# Mutating a minibinder against the Bm3R1 repressor

The target was Bm3R1, a helix-turn-helix transcriptional repressor from Clostridia, possibly represented here by a single domain. The site lay across several helices and a connecting loop, where hydrophobic side chains sat among lysines and acidic residues. The starting design, an 82-residue minibinder, met it with two strands and nearby helices and loops.

All structures and binding effects here were model predictions, and experiments might show something different.

Target sequence: MNKEKQVEKRSSILEAAASIFSNKGYPNTKMQDIAEKAGIGKGTIYQYFKSKKHLFQQIIKEGIDLYTIGLKNEIKGYTGLEEILKKIVRFSFSFMEKHGGVLKIIASHHTLIDESMVKWIYDRKTKIINLLSKIIDESTEKIAQNAKDTNLAAYCFFGMMISVIEEKVFHNREFDVEEVSDQLVKIFLYGYM

Starting design: GKIYLIDFPSKSAKRAFIASLSEEEKKALGKKNVEDDDDDVVVLSESRWKIIKKAMQKKLGDKYSDKELMAKIAAYANELSQ

Co-folded model of the target and the binder:
């Protein structure tokens, strides 16, 4: 099996696993269930993933990488800061809702996130924050002479956004995503600008 | 102001691209883009993009839209890194 086919097979397994975990929860999911949904033998799945925990951790890593790719795609091109921030919020809401089942498992099964995963996740978060900081810095070029810390601003924006998304995902609060995106961005820009 | 994002296939491609620029062109990229090597992107204001665009049109051709040229820059950078 060439490299391209191996990547496709791995991705297929991750997709099947994410679906089953979201429907049955982590404890109730067996590697055999995942193998059956992916159309492979149980022995074959272990050639890709050492354990259920390892497979779940890879779902998290793939999800974060997909988020980063999707985020870059949403903001590619030439739009102003307000529109870029709205795109980021809307994309992040949609993405986190789509992956809500996995997020809930993380929240209820903390041991699935070991120390090496914490470091890996922090590294990826730092990359996202650096991207946001660059966007803010380039968008406020003349205003940035007021010596504002764009890295801090990026952390604050990301934190504000995640806090609101968590209310929707974990507490089933009904939000009008367009309205919330507009208000969140206005709160940030009024305070920052 | 409009924002332009160049998404490189790797950190090494981004480094190779930056290394290919004159000192004046590096200054036009801005400090965050040049010094932050933890990522694989360059983010440019419209004024900075105009400077980089002119330099890259001389190397890659002037028949491309901004979106096409940014993709060509990423591909060029990837070749330089290999």
């Amino acid at each position: 099996m060439n490299k391209e086919k191996q990547v496709e097979k791995r991705s297929s397994i991750l997709e099947a696993a994410a679906s089953i975990f979201s429907n049955k929860g982590y404890p109730n999911t067996k590697m055999q269930d995942i193998a059956e949904k992916a159309g492979i033998g149980k022995g074959t799945i272990y050639q890709y993933f050492k354990s259920k925990k390892h497979l779940f951790q890879q779902i998290i890593k793939e999800g974060i990488d997909l988020y980063t790719i999707g985020l870059k795609n949403e903001i590619k091109g030439y739009t102003g800061l307000e529109e870029i921030l709205k795109k980021i919020v809307r994309f992040s809401f949609s993405f986190m809702e789509k992956h809500g089942g996995v997020l809930k498992i993380i929240a209820s099964h903390h041991t699935l996130i070991d120390e090496s995963m914490v470091k890996w996740i922090y590294d990826r978060k730092t990359k996202i924050i650096n991207l946001l900081s660059k966007i803010i810095d380039e968008s406020t070029e003349k205003i940035a002479q007021n010596a504002k810390d764009t890295n801090l601003a990026a952390y604050c924006f990301f934190g504000m956004m995640i806090s609101v998304i968590e209310e929707k995902v974990f507490h089933n609060r009904e939000f009008d995503v367009e309205e919330v995106s507009d208000q969140l961005v206005k709160i940030f820009l009024y305070g920052y600008m | 102001g409009k924002i332009y994002l160049i998404d490189f296939p790797s950190k090494s491609a981004k480094r190779a691209f930056i290394a290919s620029l004159s000192e004046e062109e590096k200054k036009a990229l801005g400090k965050k883009n040049v010094e932050d090597d933890d990522d694989d992107v360059v983010v440019l204001s419209e004024s900075r993009w105009k400077i980089i665009k002119k330099a890259m049109q001389k190397k890659l051709g002037d028949k491309y839209s901004d979106k096409e040229l940014m993709a060509k820059i990423a591909a060029y950078a990837n070749e330089l890194s290999q």

Each candidate was compared with the working design, the best one up to that point.

## 1. Aspartate 38 to asparagine

Mutating the binder's aspartate 38 to asparagine left the ranking about the same. With or without its charge, this loop residue only grazed the target's Lys127 and Asn130. Binder Leu5 and Asp7 lost contact with target Lys76, at no evident cost. The starting design remained the working design.

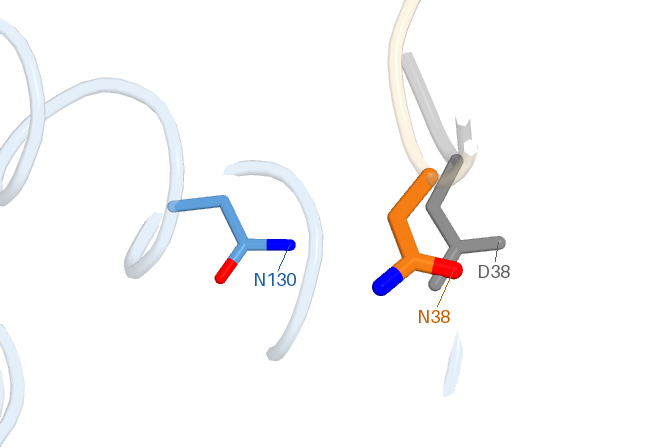
Aspartate 38 to asparagine near target Asn130, with the old side chain gray, the new one orange and target residues blue. Here and below, any dashes link polar atoms that lie close in one sampled model; a bond that most other predictions lack is treated as absent in the text.

## 2. Isoleucine 3 to valine

With isoleucine 3 changed to valine, the candidate ranked about level. The shorter residue in the first strand still touched the target's Glu138 and Ser139, lost Ile84 and formed a backbone hydrogen bond with Thr79. Binder Lys32 also slipped away from target Asp137. Gains and losses may have balanced, and Ile3 stayed.

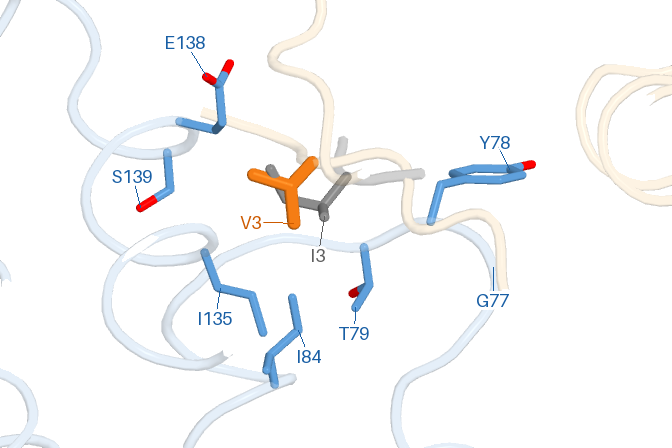
Isoleucine 3 to valine, with target Thr79, Ile84, Glu138 and Ser139.

## 3. Lysine 32 to glutamate

Changing lysine 32 to glutamate made the candidate rank far lower. From the binder's third helix, the lysine had hydrogen-bonded to the target's Ser133 and Thr150 and rested against Lys134 and Asp137. The mutant could not be placed reliably on the target, so its contacts were unknown. Repulsion from Asp137 was a plausible cause, and the mutation was dropped.

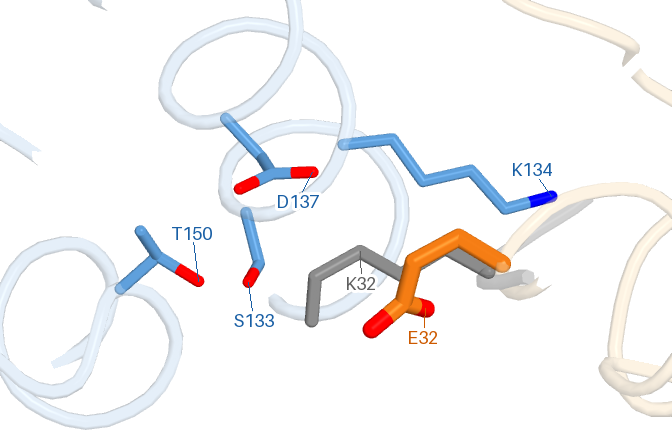
Lysine 32 to glutamate, with target Ser133, Lys134, Asp137 and Thr150.

## 4. Leucine 5 to isoleucine and lysine 32 to asparagine

The candidate combining leucine 5 to isoleucine with lysine 32 to asparagine was predicted to bind far better. In the first strand, Ile5 kept leucine's contacts with the target's Ile75 and Lys76, reached Ile135 and added a backbone hydrogen bond with Gly77. Isoleucine branches close to the backbone, a shape that generally suits strands.

Asn32 gave up the bonds to target Ser133 and Thr150 but stayed against Lys134 and hydrogen-bonded to Asp137. A neutral amide may have suited these oppositely charged neighbors. Neither mutation was tested alone, so the credit could not be divided. Both entered the working design.

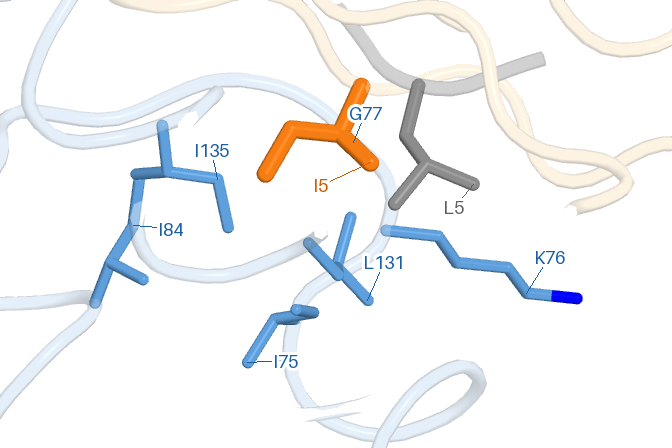
Leucine 5 to isoleucine, with target Ile75, Lys76, Gly77 and Ile135.

## 5. Isoleucine 5 to valine

Shortening isoleucine 5 to valine lowered the ranking. Valine preserved the backbone bond with the target's Gly77 and the contacts with Ile75 and Lys76, but fell short of Ile135. Branching alone therefore seemed insufficient, and isoleucine's extra carbon probably filled useful hydrophobic space. Ile5 was retained.

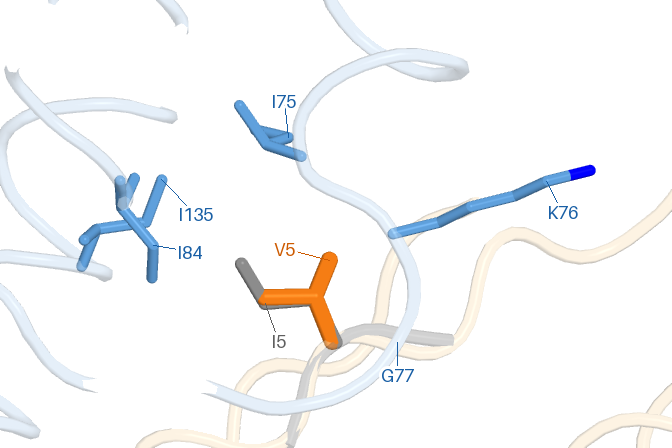
Isoleucine 5 to valine, with target Ile75, Lys76, Gly77 and Ile135.

## 6. Leucine 44 to lysine and arginine 48 to methionine

Together, leucine 44 to lysine and arginine 48 to methionine ranked far lower. Leu44, in the second strand, had only brushed the target's Glu138, while Arg48, in the fourth helix, had formed a salt bridge with it. The binder now adopted another pose, with Lys44 lying against target Tyr46 and hydrogen-bonding to its backbone, and Met48 lacking a lasting partner. Losing the bridge may have loosened the original pose, although the lysine could also have contributed. Neither mutation was kept.

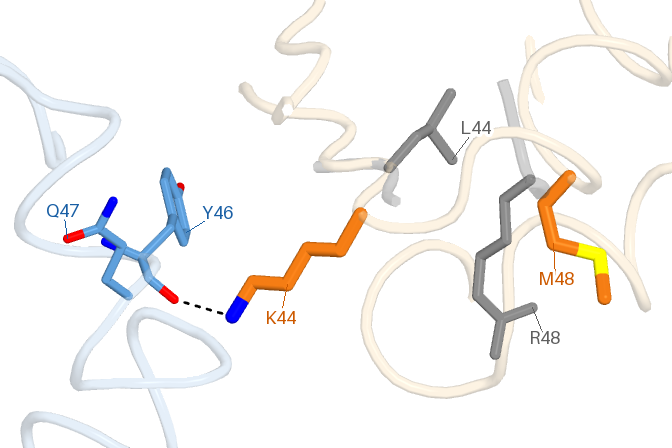
Leucine 44 to lysine and arginine 48 to methionine, with the old binder laid onto the new pose and target Tyr46 and Gln47 drawn.

## 7. Isoleucine 5 to valine and leucine 44 to phenylalanine

Predicted binding was far worse when isoleucine 5 to valine was paired with leucine 44 to phenylalanine. Val5 again missed the target's Ile135, and Phe44, like leucine, hardly met Glu138. The drop exceeded that for valine alone, suggesting an added cost from phenylalanine that the contacts did not explain. Both mutations were discarded.

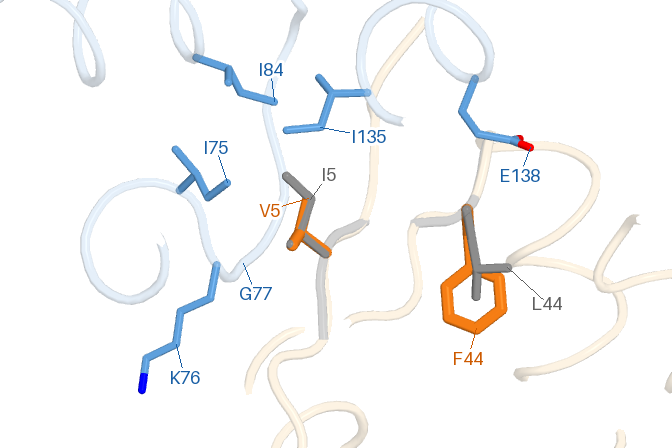
Isoleucine 5 to valine and leucine 44 to phenylalanine, with target Ile75, Lys76, Ile135 and Glu138.

## 8. Arginine 48 to glutamate

The mutation of arginine 48 to glutamate ranked far below the working design. It replaced the positive partner of the target's Glu138 with another acid, and no dependable binding arrangement emerged. Attraction had probably turned into repulsion, which supported an anchoring role for the salt bridge. Arg48 stayed.

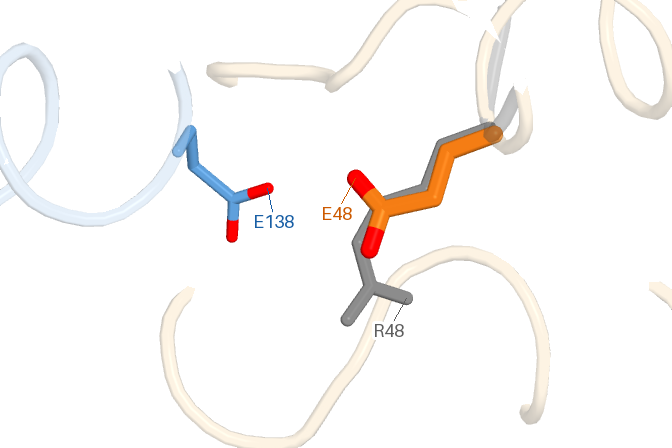
Arginine 48 to glutamate, with target Glu138.

## 9. Aspartate 7 to asparagine

After aspartate 7 was changed to asparagine, the candidate was predicted to bind better. This first-strand aspartate had formed a salt bridge with the target's Lys72 in the starting design, but in the working design it merely lay against Lys72 and Lys76. Asparagine kept those contacts and added a hydrogen bond to the Lys72 backbone. A neutral group was probably easier to bury than an unpaired charge. Although binder Lys11 came near the similarly charged target Lys127, Asn7 was carried forward.

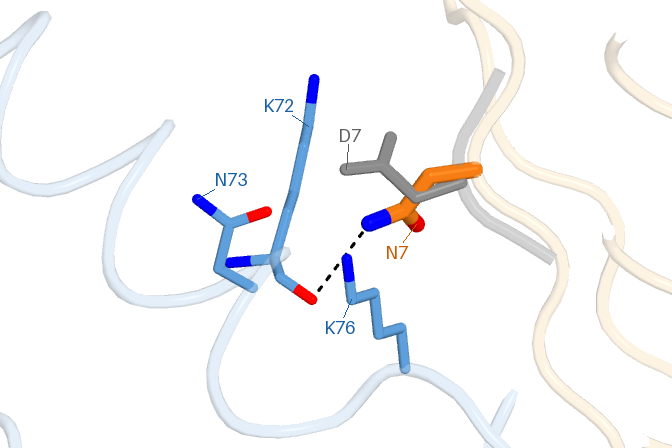
Aspartate 7 to asparagine, with target Lys72, Asn73 and Lys76.

## 10. Asparagine 7 to leucine

Replacing asparagine 7 with leucine raised the ranking. Leucine lost the hydrogen bond but nestled against the target's Lys72, Asn73 and Lys76. Lysine has a long hydrocarbon stem beneath its charged tip, and the progression from aspartate through asparagine to leucine suggested that covering these stems mattered more than polar bonding. Leu7 joined the working design.

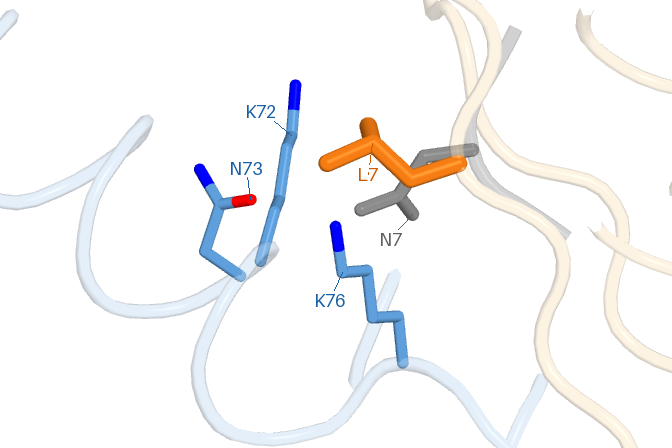
Asparagine 7 to leucine, with target Lys72, Asn73 and Lys76.

## 11. Isoleucine 5 to phenylalanine and arginine 48 to asparagine

A candidate carrying isoleucine 5 to phenylalanine and arginine 48 to asparagine ranked lower. The ring kept isoleucine's contacts and extended to the target's Lys72 and Leu131, while binder Val41 lost its contact with Leu131. Asn48 scarcely reached target Glu138, and the salt bridge disappeared. Either that loss or crowding by the ring could have been responsible, and neither mutation was adopted.

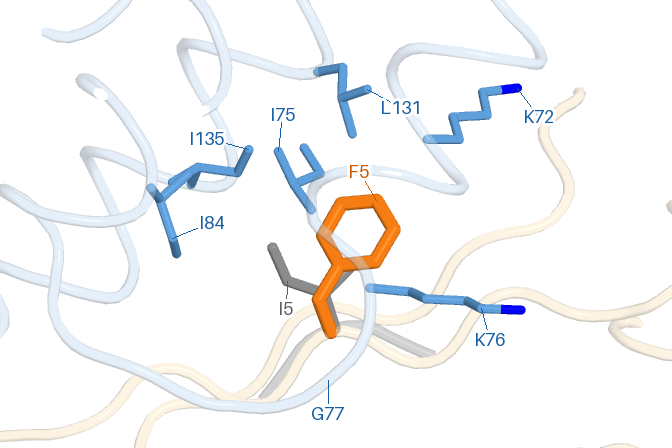
Isoleucine 5 to phenylalanine, with target Lys72, Ile75, Leu131 and Ile135.

## 12. Lysine 50 to glutamate

Switching lysine 50 to glutamate made no clear difference to the ranking. Though it shared a helix with the binder's Arg48, neither version of this residue had a persistent target contact, which likely explained why charge reversal was tolerated. Lys50 was left in place.

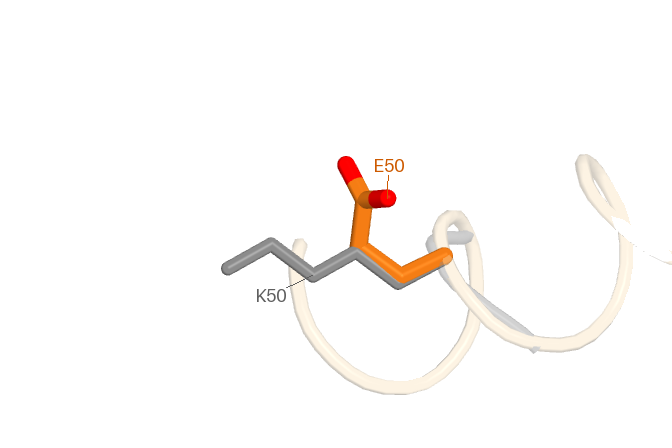
Lysine 50 to glutamate, with no target residue close enough to be drawn.

## 13. Aspartate 40 to asparagine

With aspartate 40 mutated to asparagine, predicted binding was essentially unchanged. The loop residue's salt bridge to the target's Lys72 became a hydrogen bond, so a neutral polar partner appeared sufficient. The working design kept Asp40.

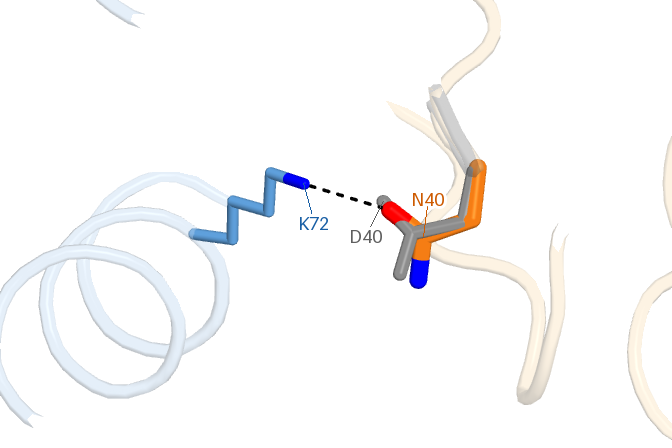
Aspartate 40 to asparagine, with target Lys72.

## 14. Lysine 2 to tryptophan

The lysine 2 to tryptophan candidate ranked alongside the working design. In the loop at the binder's N-terminus, both side chains leaned on the target's Tyr78 and Thr79. The large ring found no new partner and was not carried forward.

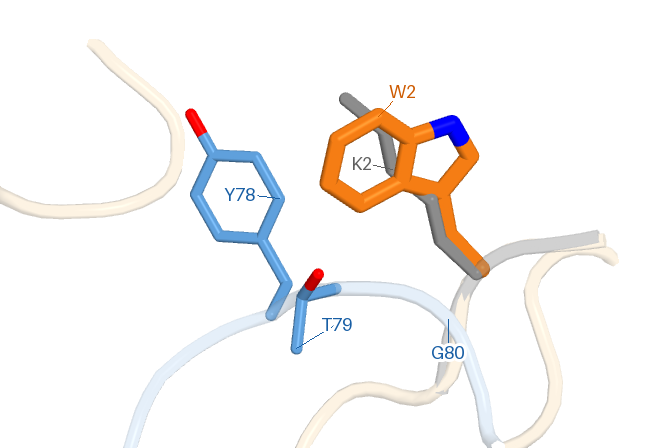
Lysine 2 to tryptophan, with target Tyr78, Thr79 and Gly80.

## 15. Lysine 11 to proline and aspartate 40 to asparagine

Combining lysine 11 to proline with aspartate 40 to asparagine left the ranking much as it was. Lys11, in the first helix, no longer had a consistent target contact, and proline made none either. Asn40 again hydrogen-bonded to the target's Lys72 in place of the salt bridge. Neither mutation was retained.

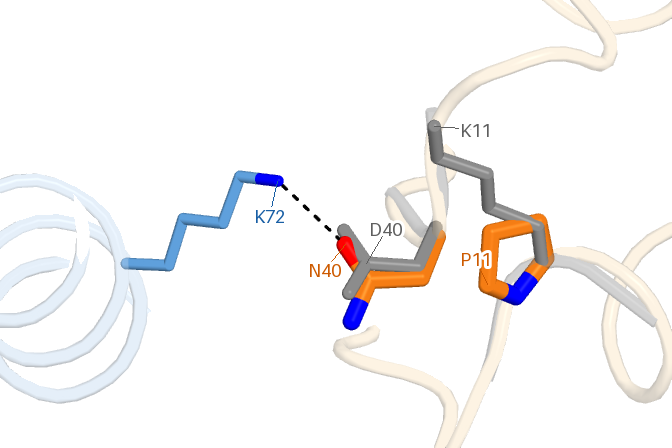
Lysine 11 to proline and aspartate 40 to asparagine, with target Lys72.

## The final design

Candidate 10 was the best overall. It carried Ile5, Leu7 and Asn32, ranked far higher than the starting design and had a confidently predicted interface.

Final sequence: GKIYIILFPSKSAKRAFIASLSEEEKKALGKNNVEDDDDDVVVLSESRWKIIKKAMQKKLGDKYSDKELMAKIAAYANELSQ

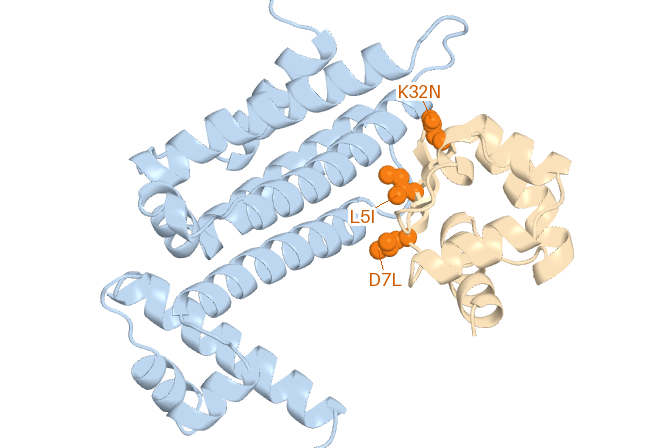
The final complex, with the target pale blue, the binder pale orange and side chains differing from the start as orange spheres.

## What this target wanted from a binder

The predictions favored a hydrophobic first strand, with the binder's Ile3 and Ile5 making backbone bonds to the target's Thr79 and Gly77. Position 3 tolerated valine, but position 5 did best with isoleucine, which reached target Ile135. Position 7 preferred leucine against the stems of target Lys72 and Lys76. In the second strand, Val41 and Val43, never varied, covered target Leu131 and Ile135.

Around this core, the predictions favored Arg48 paired with target Glu138, since every candidate lacking it ranked lower. They also accommodated a neutral Asn32 beside target Asp137. The binder's acidic loop, including Asp36 and Asp38 to Asp40, paired with target lysines, although asparagine served about as well at 38 or 40 when tested. Positions 2, 11 and 50 tolerated the substitutions tried.

The predictions argued against glutamate at binder positions 32 and 48, near the target's own acids, and against valine at 5. Lysine and phenylalanine at 44 were also doubtful choices, though each was tested only alongside another mutation.